# Side-chain changes in a nanobody against an acyl carrier protein

The target is an acyl carrier protein from Actinomycetes, or possibly one domain of it. The site spans helices and loops, mixing hydrophobic side chains with polar and charged ones.

Target sequence: MSQHTQIALDKEELRSLIADVLELDVEEITDEADFAQDLDVDSLMALTIVVRLEKRYGVKLKEGDLKQVSSLDQVLQLLTDKRGAQAAS

Starting nanobody sequence: DVQLVESGGGLVQAGGSLRLSCAASGFTIFFAMMYWGRQAPGKGREWVSGIIVFWDRTYYADSVKGRFTISRDNAKNTLYLQMNNLKPEDTALYYCARGLNFRSPPDYWGQGTQVTVSS

This is the structural model for those sequences.
Amino acid sequence: MSQHTQIALDKEELRSLIADVLELDVEEITDEADFAQDLDVDSLMALTIVVRLEKRYGVKLKEGDLKQVSSLDQVLQLLTDKRGAQAAS
Amino acid sequence: DVQLVESGGGLVQAGGSLRLSCAASGFTIFFAMMYWGRQAPGKGREWVSGIIVFWDRTYYADSVKGRFTISRDNAKNTLYLQMNNLKPEDTALYYCARGLNFRSPPDYWGQGTQVTVSS
């Protein structure tokens, strides 16, 4: 069993990753800020976040998951759920 | 190359239903903000409903909330408006539109499909 292929989930690292994609300061990404409504993220920027999350954290996100790529807290929960499901299978 | 082609309009009695379609080409609706608007004779354009397709988030004007449902079929690149419990006040040219977000003016509009609700 290799745990070395997965990066530990860290909220502040996730905040930095999202801030980098959006070209914002980390202070602008509050936990509950809605990417679409509060930060003016469009769908292409949101897809870029998805690609970076899949690459960084070793997860696969399906179309049904994409609605949760909507705030820092929602993304963290999504990644937590995905890693729980991957570990069980 | 962006085209939006509406269909499904017609004459219907009050209380009736219609389903409008908007076939999109030249872009994929999955990455778009899509809208339905309408224009009654002699009046300005009115925003009716919108969808942020990526997040599956729908929005409605108060005048249609509970009666109209926006939806889409991503595989057919088509937007829909299900209109139930139609009223004479719903009589208008209905058009779909594409925009950057649901609050900005659309950058492309269809030609529209006429809906006429008789009392």

Numbering runs sequentially along each chain rather than following an antibody scheme. All structures and binding changes here are computed predictions, not observations. Each variant is built on the best design so far, and only improvements are carried forward.

## 1. F30->N

For the F30->N variant, predicted binding to the target deteriorates. In CDR1, F30 rests against target E63 and L66, whereas the asparagine variant has no reliably modelled position on the target. A small amide probably cannot replace a ring against leucine.

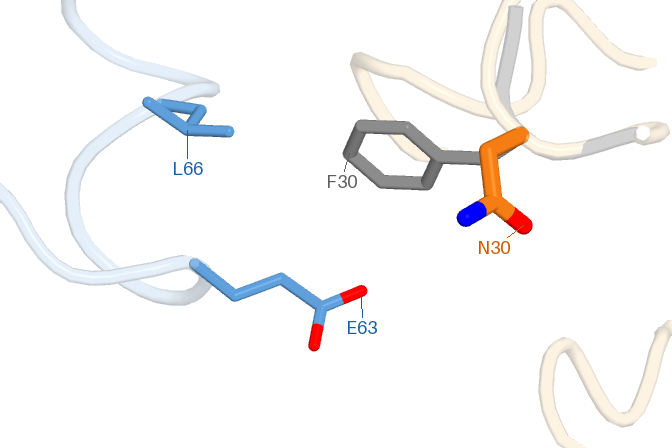
F30->N overlaid on the earlier pose, with the old side chain gray, the new one orange, and target E63 and L66 blue. The close-ups each come from a single predicted structure, whose polar contacts are dashed; the text goes by what most predictions agree on, which may be fewer bonds.

## 2. L100->R

L100->R against the best design so far is a predicted tie. In CDR3, L100 has no consistent partner, while arginine forms a salt bridge with target D42. Binder N101 also gains contact with D42, and binder R103 hydrogen-bonds to the backbone of target Q37. The cost of stripping water from charged groups may offset these gains. Leucine stays.

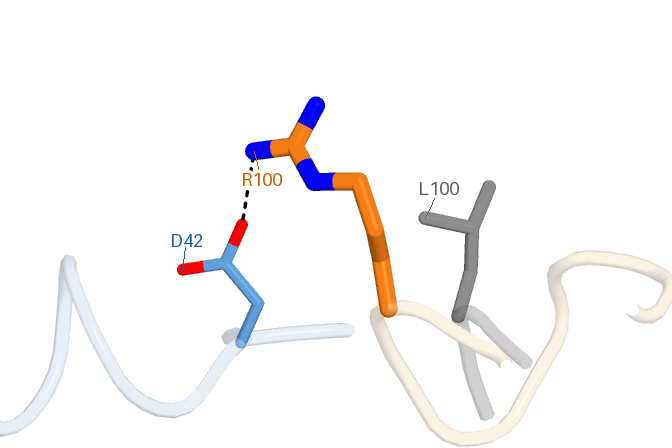
L100->R beside target D42.

## 3. F102->H

Given F102->H, the binder is expected to bind worse. F102 in CDR3 only grazes target Q37, yet histidine leaves the binding arrangement uncertain. So light a contact does not explain the loss.

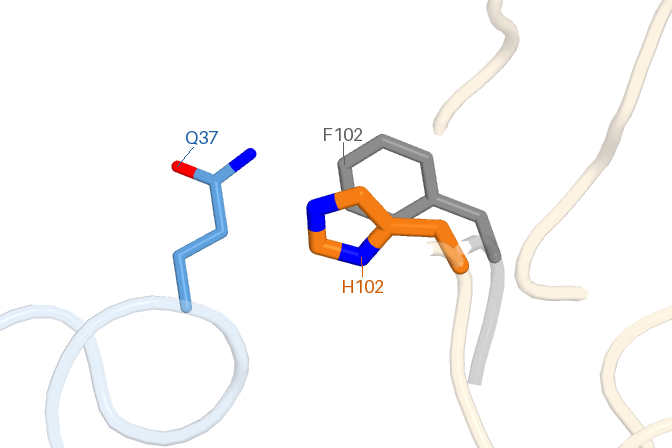
F102->H overlaid on the earlier pose, near target Q37.

## 4. W55->D

The predicted effect of W55->D is a decrease in binding. W55 in CDR2 lies against target A36, V41, A46, K67, V69 and S70, and hydrogen-bonds to the V69 backbone. The aspartate variant cannot be placed with confidence. It plausibly suffers from losing both the broad indole surface and its hydrogen-bond donor.

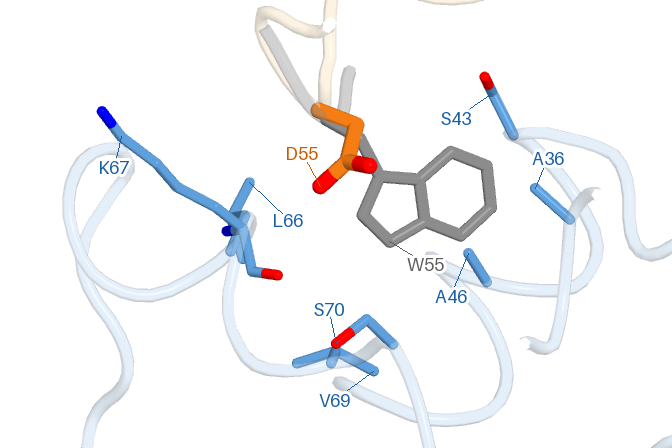
W55->D overlaid on the earlier pose, among target residues including A36, A46, K67, V69 and S70.

## 5. I52->L

For I52->L, the prediction is better binding. I52 in CDR2 makes no persistent contact, while leucine brushes target A36. Elsewhere, binder W55 gains contact with target S43, binder N101 meets target D42, and binder R103 hydrogen-bonds to the backbone of target Q37. Moving the side-chain branch may help the neighbouring loops settle. L52 is carried forward.

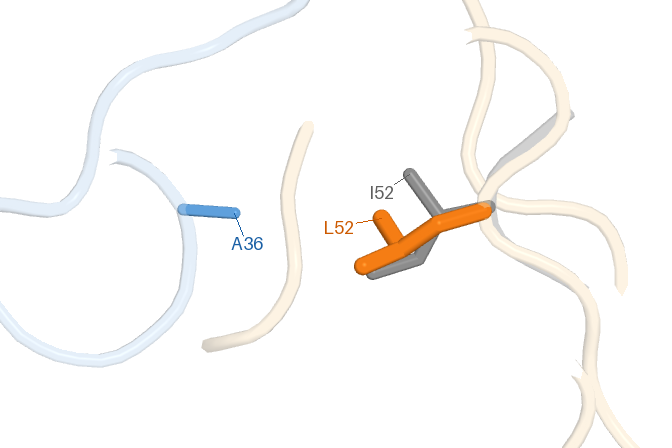
I52->L beside target A36.

## 6. F54->Y

With F54->Y, modelled binding deteriorates sharply. F54 in CDR2 nestles against target S43, A46 and L66, but no dependable arrangement emerges with tyrosine. The only addition is a hydroxyl, which suggests that this largely nonpolar patch lacks room or a partner for it.

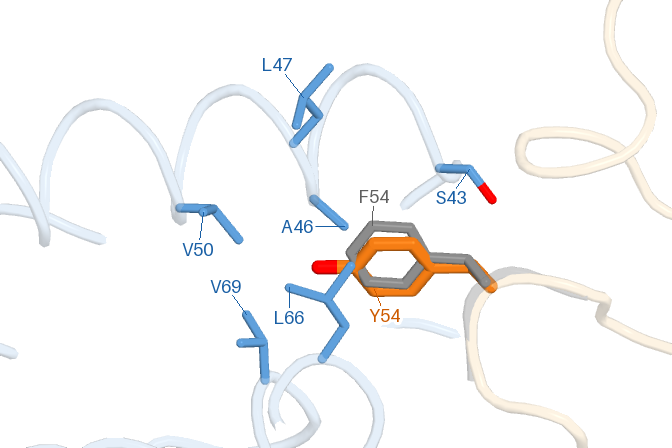
F54->Y overlaid on the earlier pose, with target S43, A46, L47, V50, L66 and V69.

## 7. N101->Q

Between N101->Q and the best design so far, the latter has a large predicted advantage. N101 in CDR3 sits against target D42, while the glutamine variant's placement is unresolved. The same neutral amide on a longer arm may spoil the fit without adding any attraction.

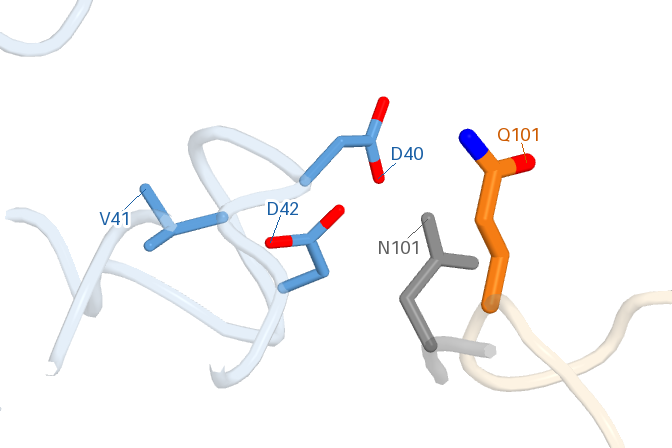
N101->Q overlaid on the earlier pose, beside target D40, V41 and D42.

## 8. N101->Y

If the binder receives N101->Y, it is predicted to bind far worse. Asparagine's contact with target D42 gives way to an uncertain complex. Like glutamine, tyrosine adds bulk without positive charge, which may suit this acidic loop poorly.

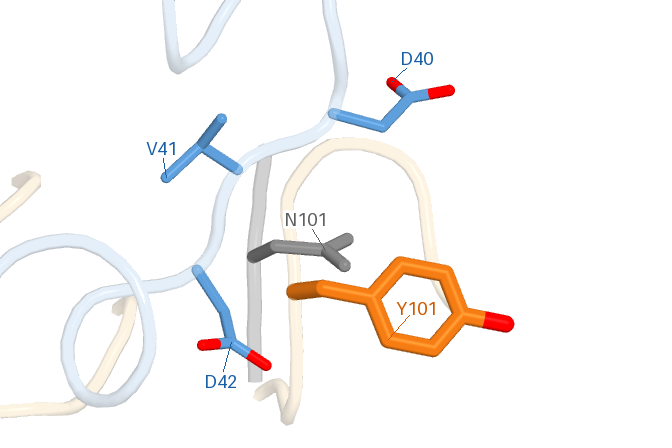
N101->Y overlaid on the earlier pose, beside target D40, V41 and D42.

## 9. Y59->H

The computed result of Y59->H is a large decrease in binding. Y59 in CDR2 hydrogen-bonds to target Q37, and with histidine the binder finds no clear position. Histidine can also form hydrogen bonds, but it is probably too short to stand in for the tyrosine hydroxyl.

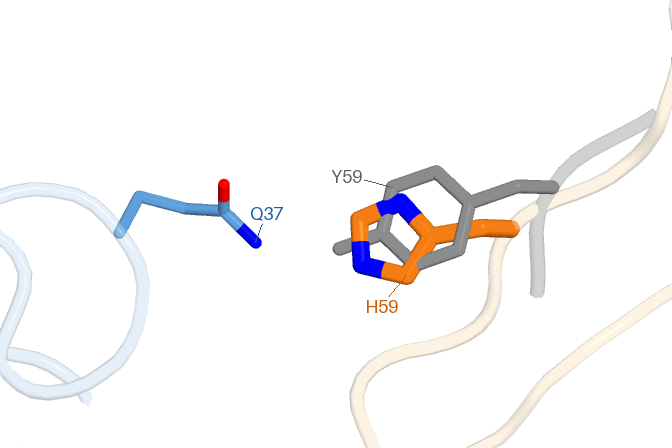
Y59->H near target Q37.

## 10. R103->G

For R103->G, the prediction is worse binding. R103 in CDR3 hydrogen-bonds to the backbone of target Q37 and lies against target D40, forming a salt bridge. Glycine keeps no lasting contact.

New contacts appear elsewhere: binder F54 reaches target L47, and binder R57 and N101 hydrogen-bond to target S70 and D40, respectively. They apparently fail to make up for the arginine, and glycine may also loosen the loop.

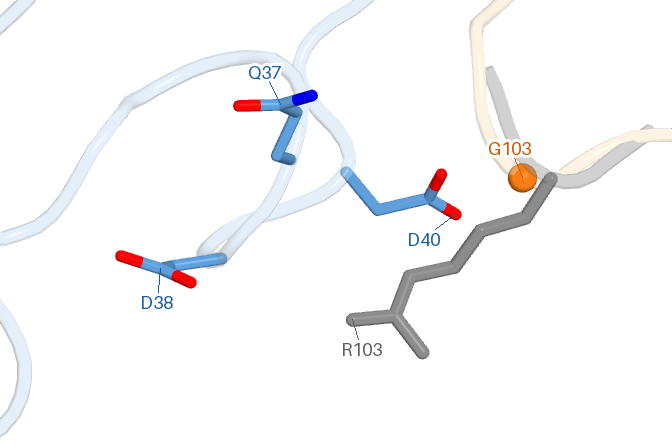
R103->G with target Q37, D38 and D40.

## 11. F54->R

For the F54->R variant, binding is expected to deteriorate greatly. Phenylalanine covers target S43, A46 and L66, whereas arginine yields no trustworthy model of the complex. Together with the tyrosine result, this suggests that the patch tolerates neither extra length nor a polar tip well, although the variants do not separate those effects.

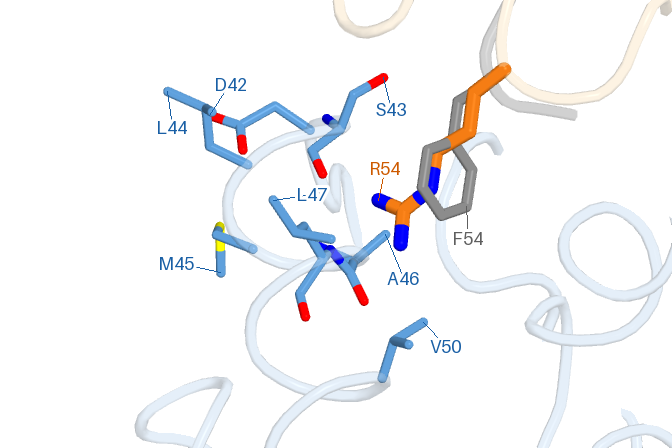
F54->R overlaid on the earlier pose, near target residues including S43, A46, L47 and V50.

## 12. R57->K

Comparing R57->K with the best design so far puts the variant at a large predicted disadvantage. R57 in CDR2 forms a salt bridge with target D34, and lysine leaves the binder's placement in doubt. Since the charge is preserved, arginine's reach and its flat, hydrogen-bonding guanidinium group probably matter.

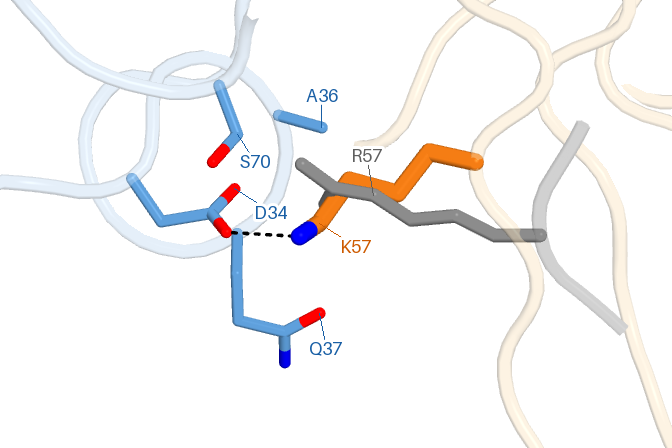
R57->K with target D34, A36, Q37 and S70.

## 13. F31->N

Given F31->N, the binder is predicted to bind less well. F31 in CDR1 presses against target S43, L44 and L47, which asparagine only skims. Binder F54 gains contact with target L47, but this seems insufficient to replace the ring's hydrophobic cover.

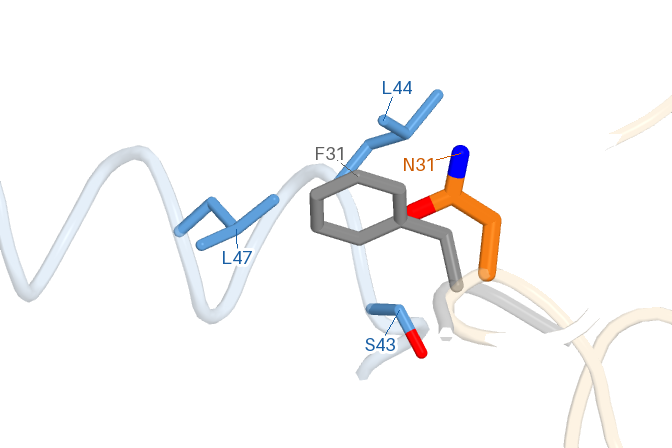
F31->N facing target S43, L44 and L47.

## 14. L52->Y

The modelled effect of L52->Y is a steep fall in binding. Leucine lightly touches target A36, while the tyrosine variant has no well-defined bound position. Because the similarly sized isoleucine also gives a defined complex, a bulky ring may crowd this part of CDR2.

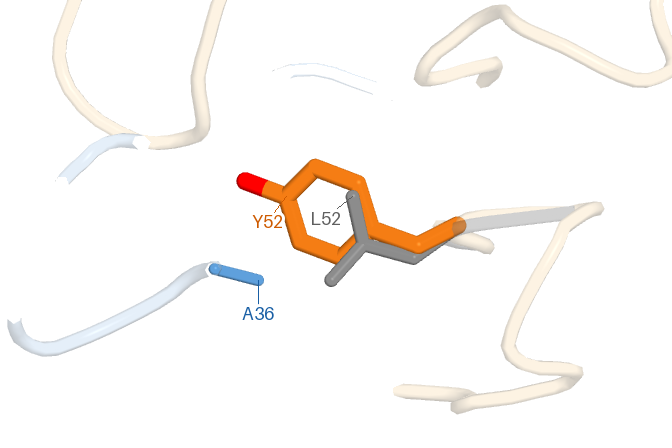
L52->Y overlaid on the earlier pose, beside target A36.

## 15. F31->Y

For F31->Y, the computed verdict is worse binding. Tyrosine meets target S43, L44 and L47 just as phenylalanine does, so the contacts alone do not explain the result. Both asparagine and tyrosine add polarity, which may be costly beside the target's leucines.

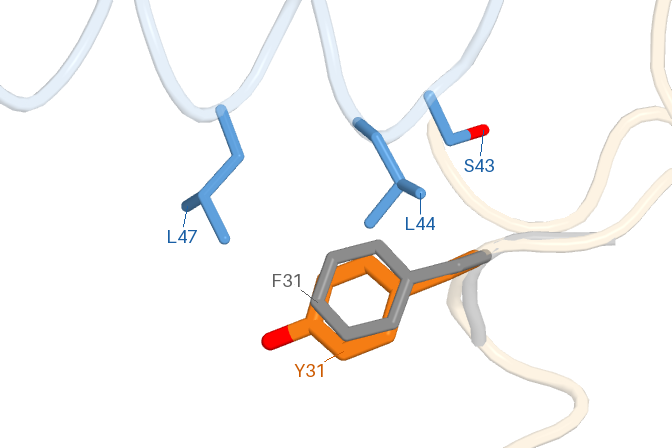
F31->Y facing target S43, L44 and L47.

## 16. N101->R

With N101->R, predicted binding improves. Arginine keeps asparagine's contact with target D42 and extends along target D40 to form a salt bridge. Binder R103 loses its own salt bridge to D40 but gains a hydrogen bond to it through the backbone. Binder F30 and framework residue N74 lose their contacts with target E63.

Glutamine and tyrosine also enlarge this position, so the benefit probably comes from bringing positive charge to the acidic loop. R101 is carried forward.

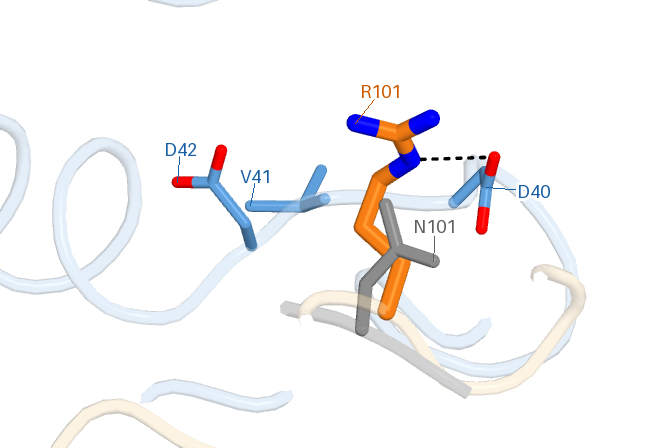
N101->R beside target D40, V41 and D42.

## 17. L100->H

Between L100->H and the best design so far, the predicted advantage goes to the variant. Both leucine and histidine merely graze target D42, although binder W55 now lies against that residue too. The contacts at position 100 do not explain the gain. Arginine's salt bridge there brought only a tie in an earlier background, so histidine may act indirectly, through loop shape. H100 is kept.

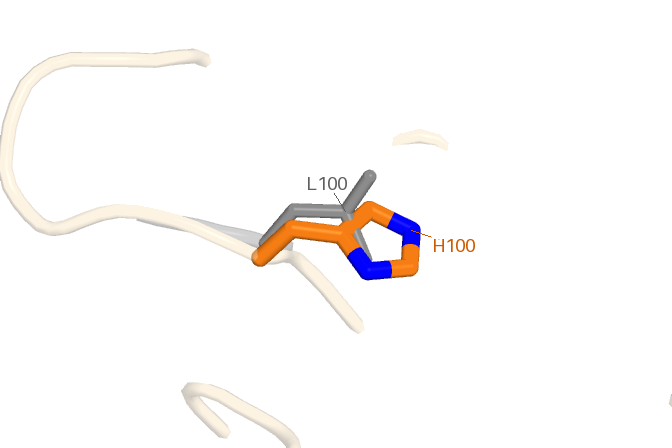
L100->H, with no target residue close enough to be drawn.

## The resulting design and its interface

The best design overall combines I52->L, N101->R and L100->H. It has a confidently modelled interface and is predicted to bind far better than the start.

Final sequence: DVQLVESGGGLVQAGGSLRLSCAASGFTIFFAMMYWGRQAPGKGREWVSGILVFWDRTYYADSVKGRFTISRDNAKNTLYLQMNNLKPEDTALYYCARGHRFRSPPDYWGQGTQVTVSS

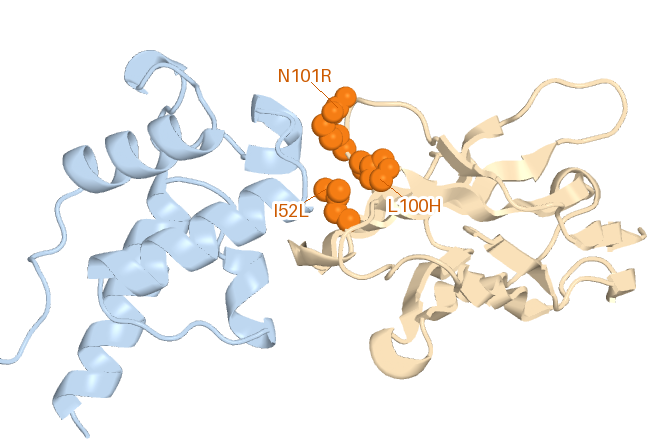
The whole final complex, with the target pale blue, the binder pale orange and the side chains that differ from the start as orange spheres.

The predictions favor an aromatic core at this interface. Binder F30, F31 and F54 together cover the helical surface around target L44, A46, L47 and L66. Binder W55 spreads from target A36 to S70 and hydrogen-bonds to the backbone of target V69.

Beside that core, they favor arginine facing the acidic loops, with binder R57 at target D34, and binder R101 and R103 at target D40. Target Q37 is best served by binder Y59 as a hydrogen-bond partner and binder F102 as a neighbouring ring. Leucine at binder position 52 and histidine at 100 are preferred despite little direct contact.

The predictions argue against polar replacements for the core aromatics, a bulky ring at 52, larger neutral residues at 101 and glycine at 103. Even apparently conservative changes deserve caution, since F54->Y, R57->K and N101->Q each bring a large predicted loss of binding.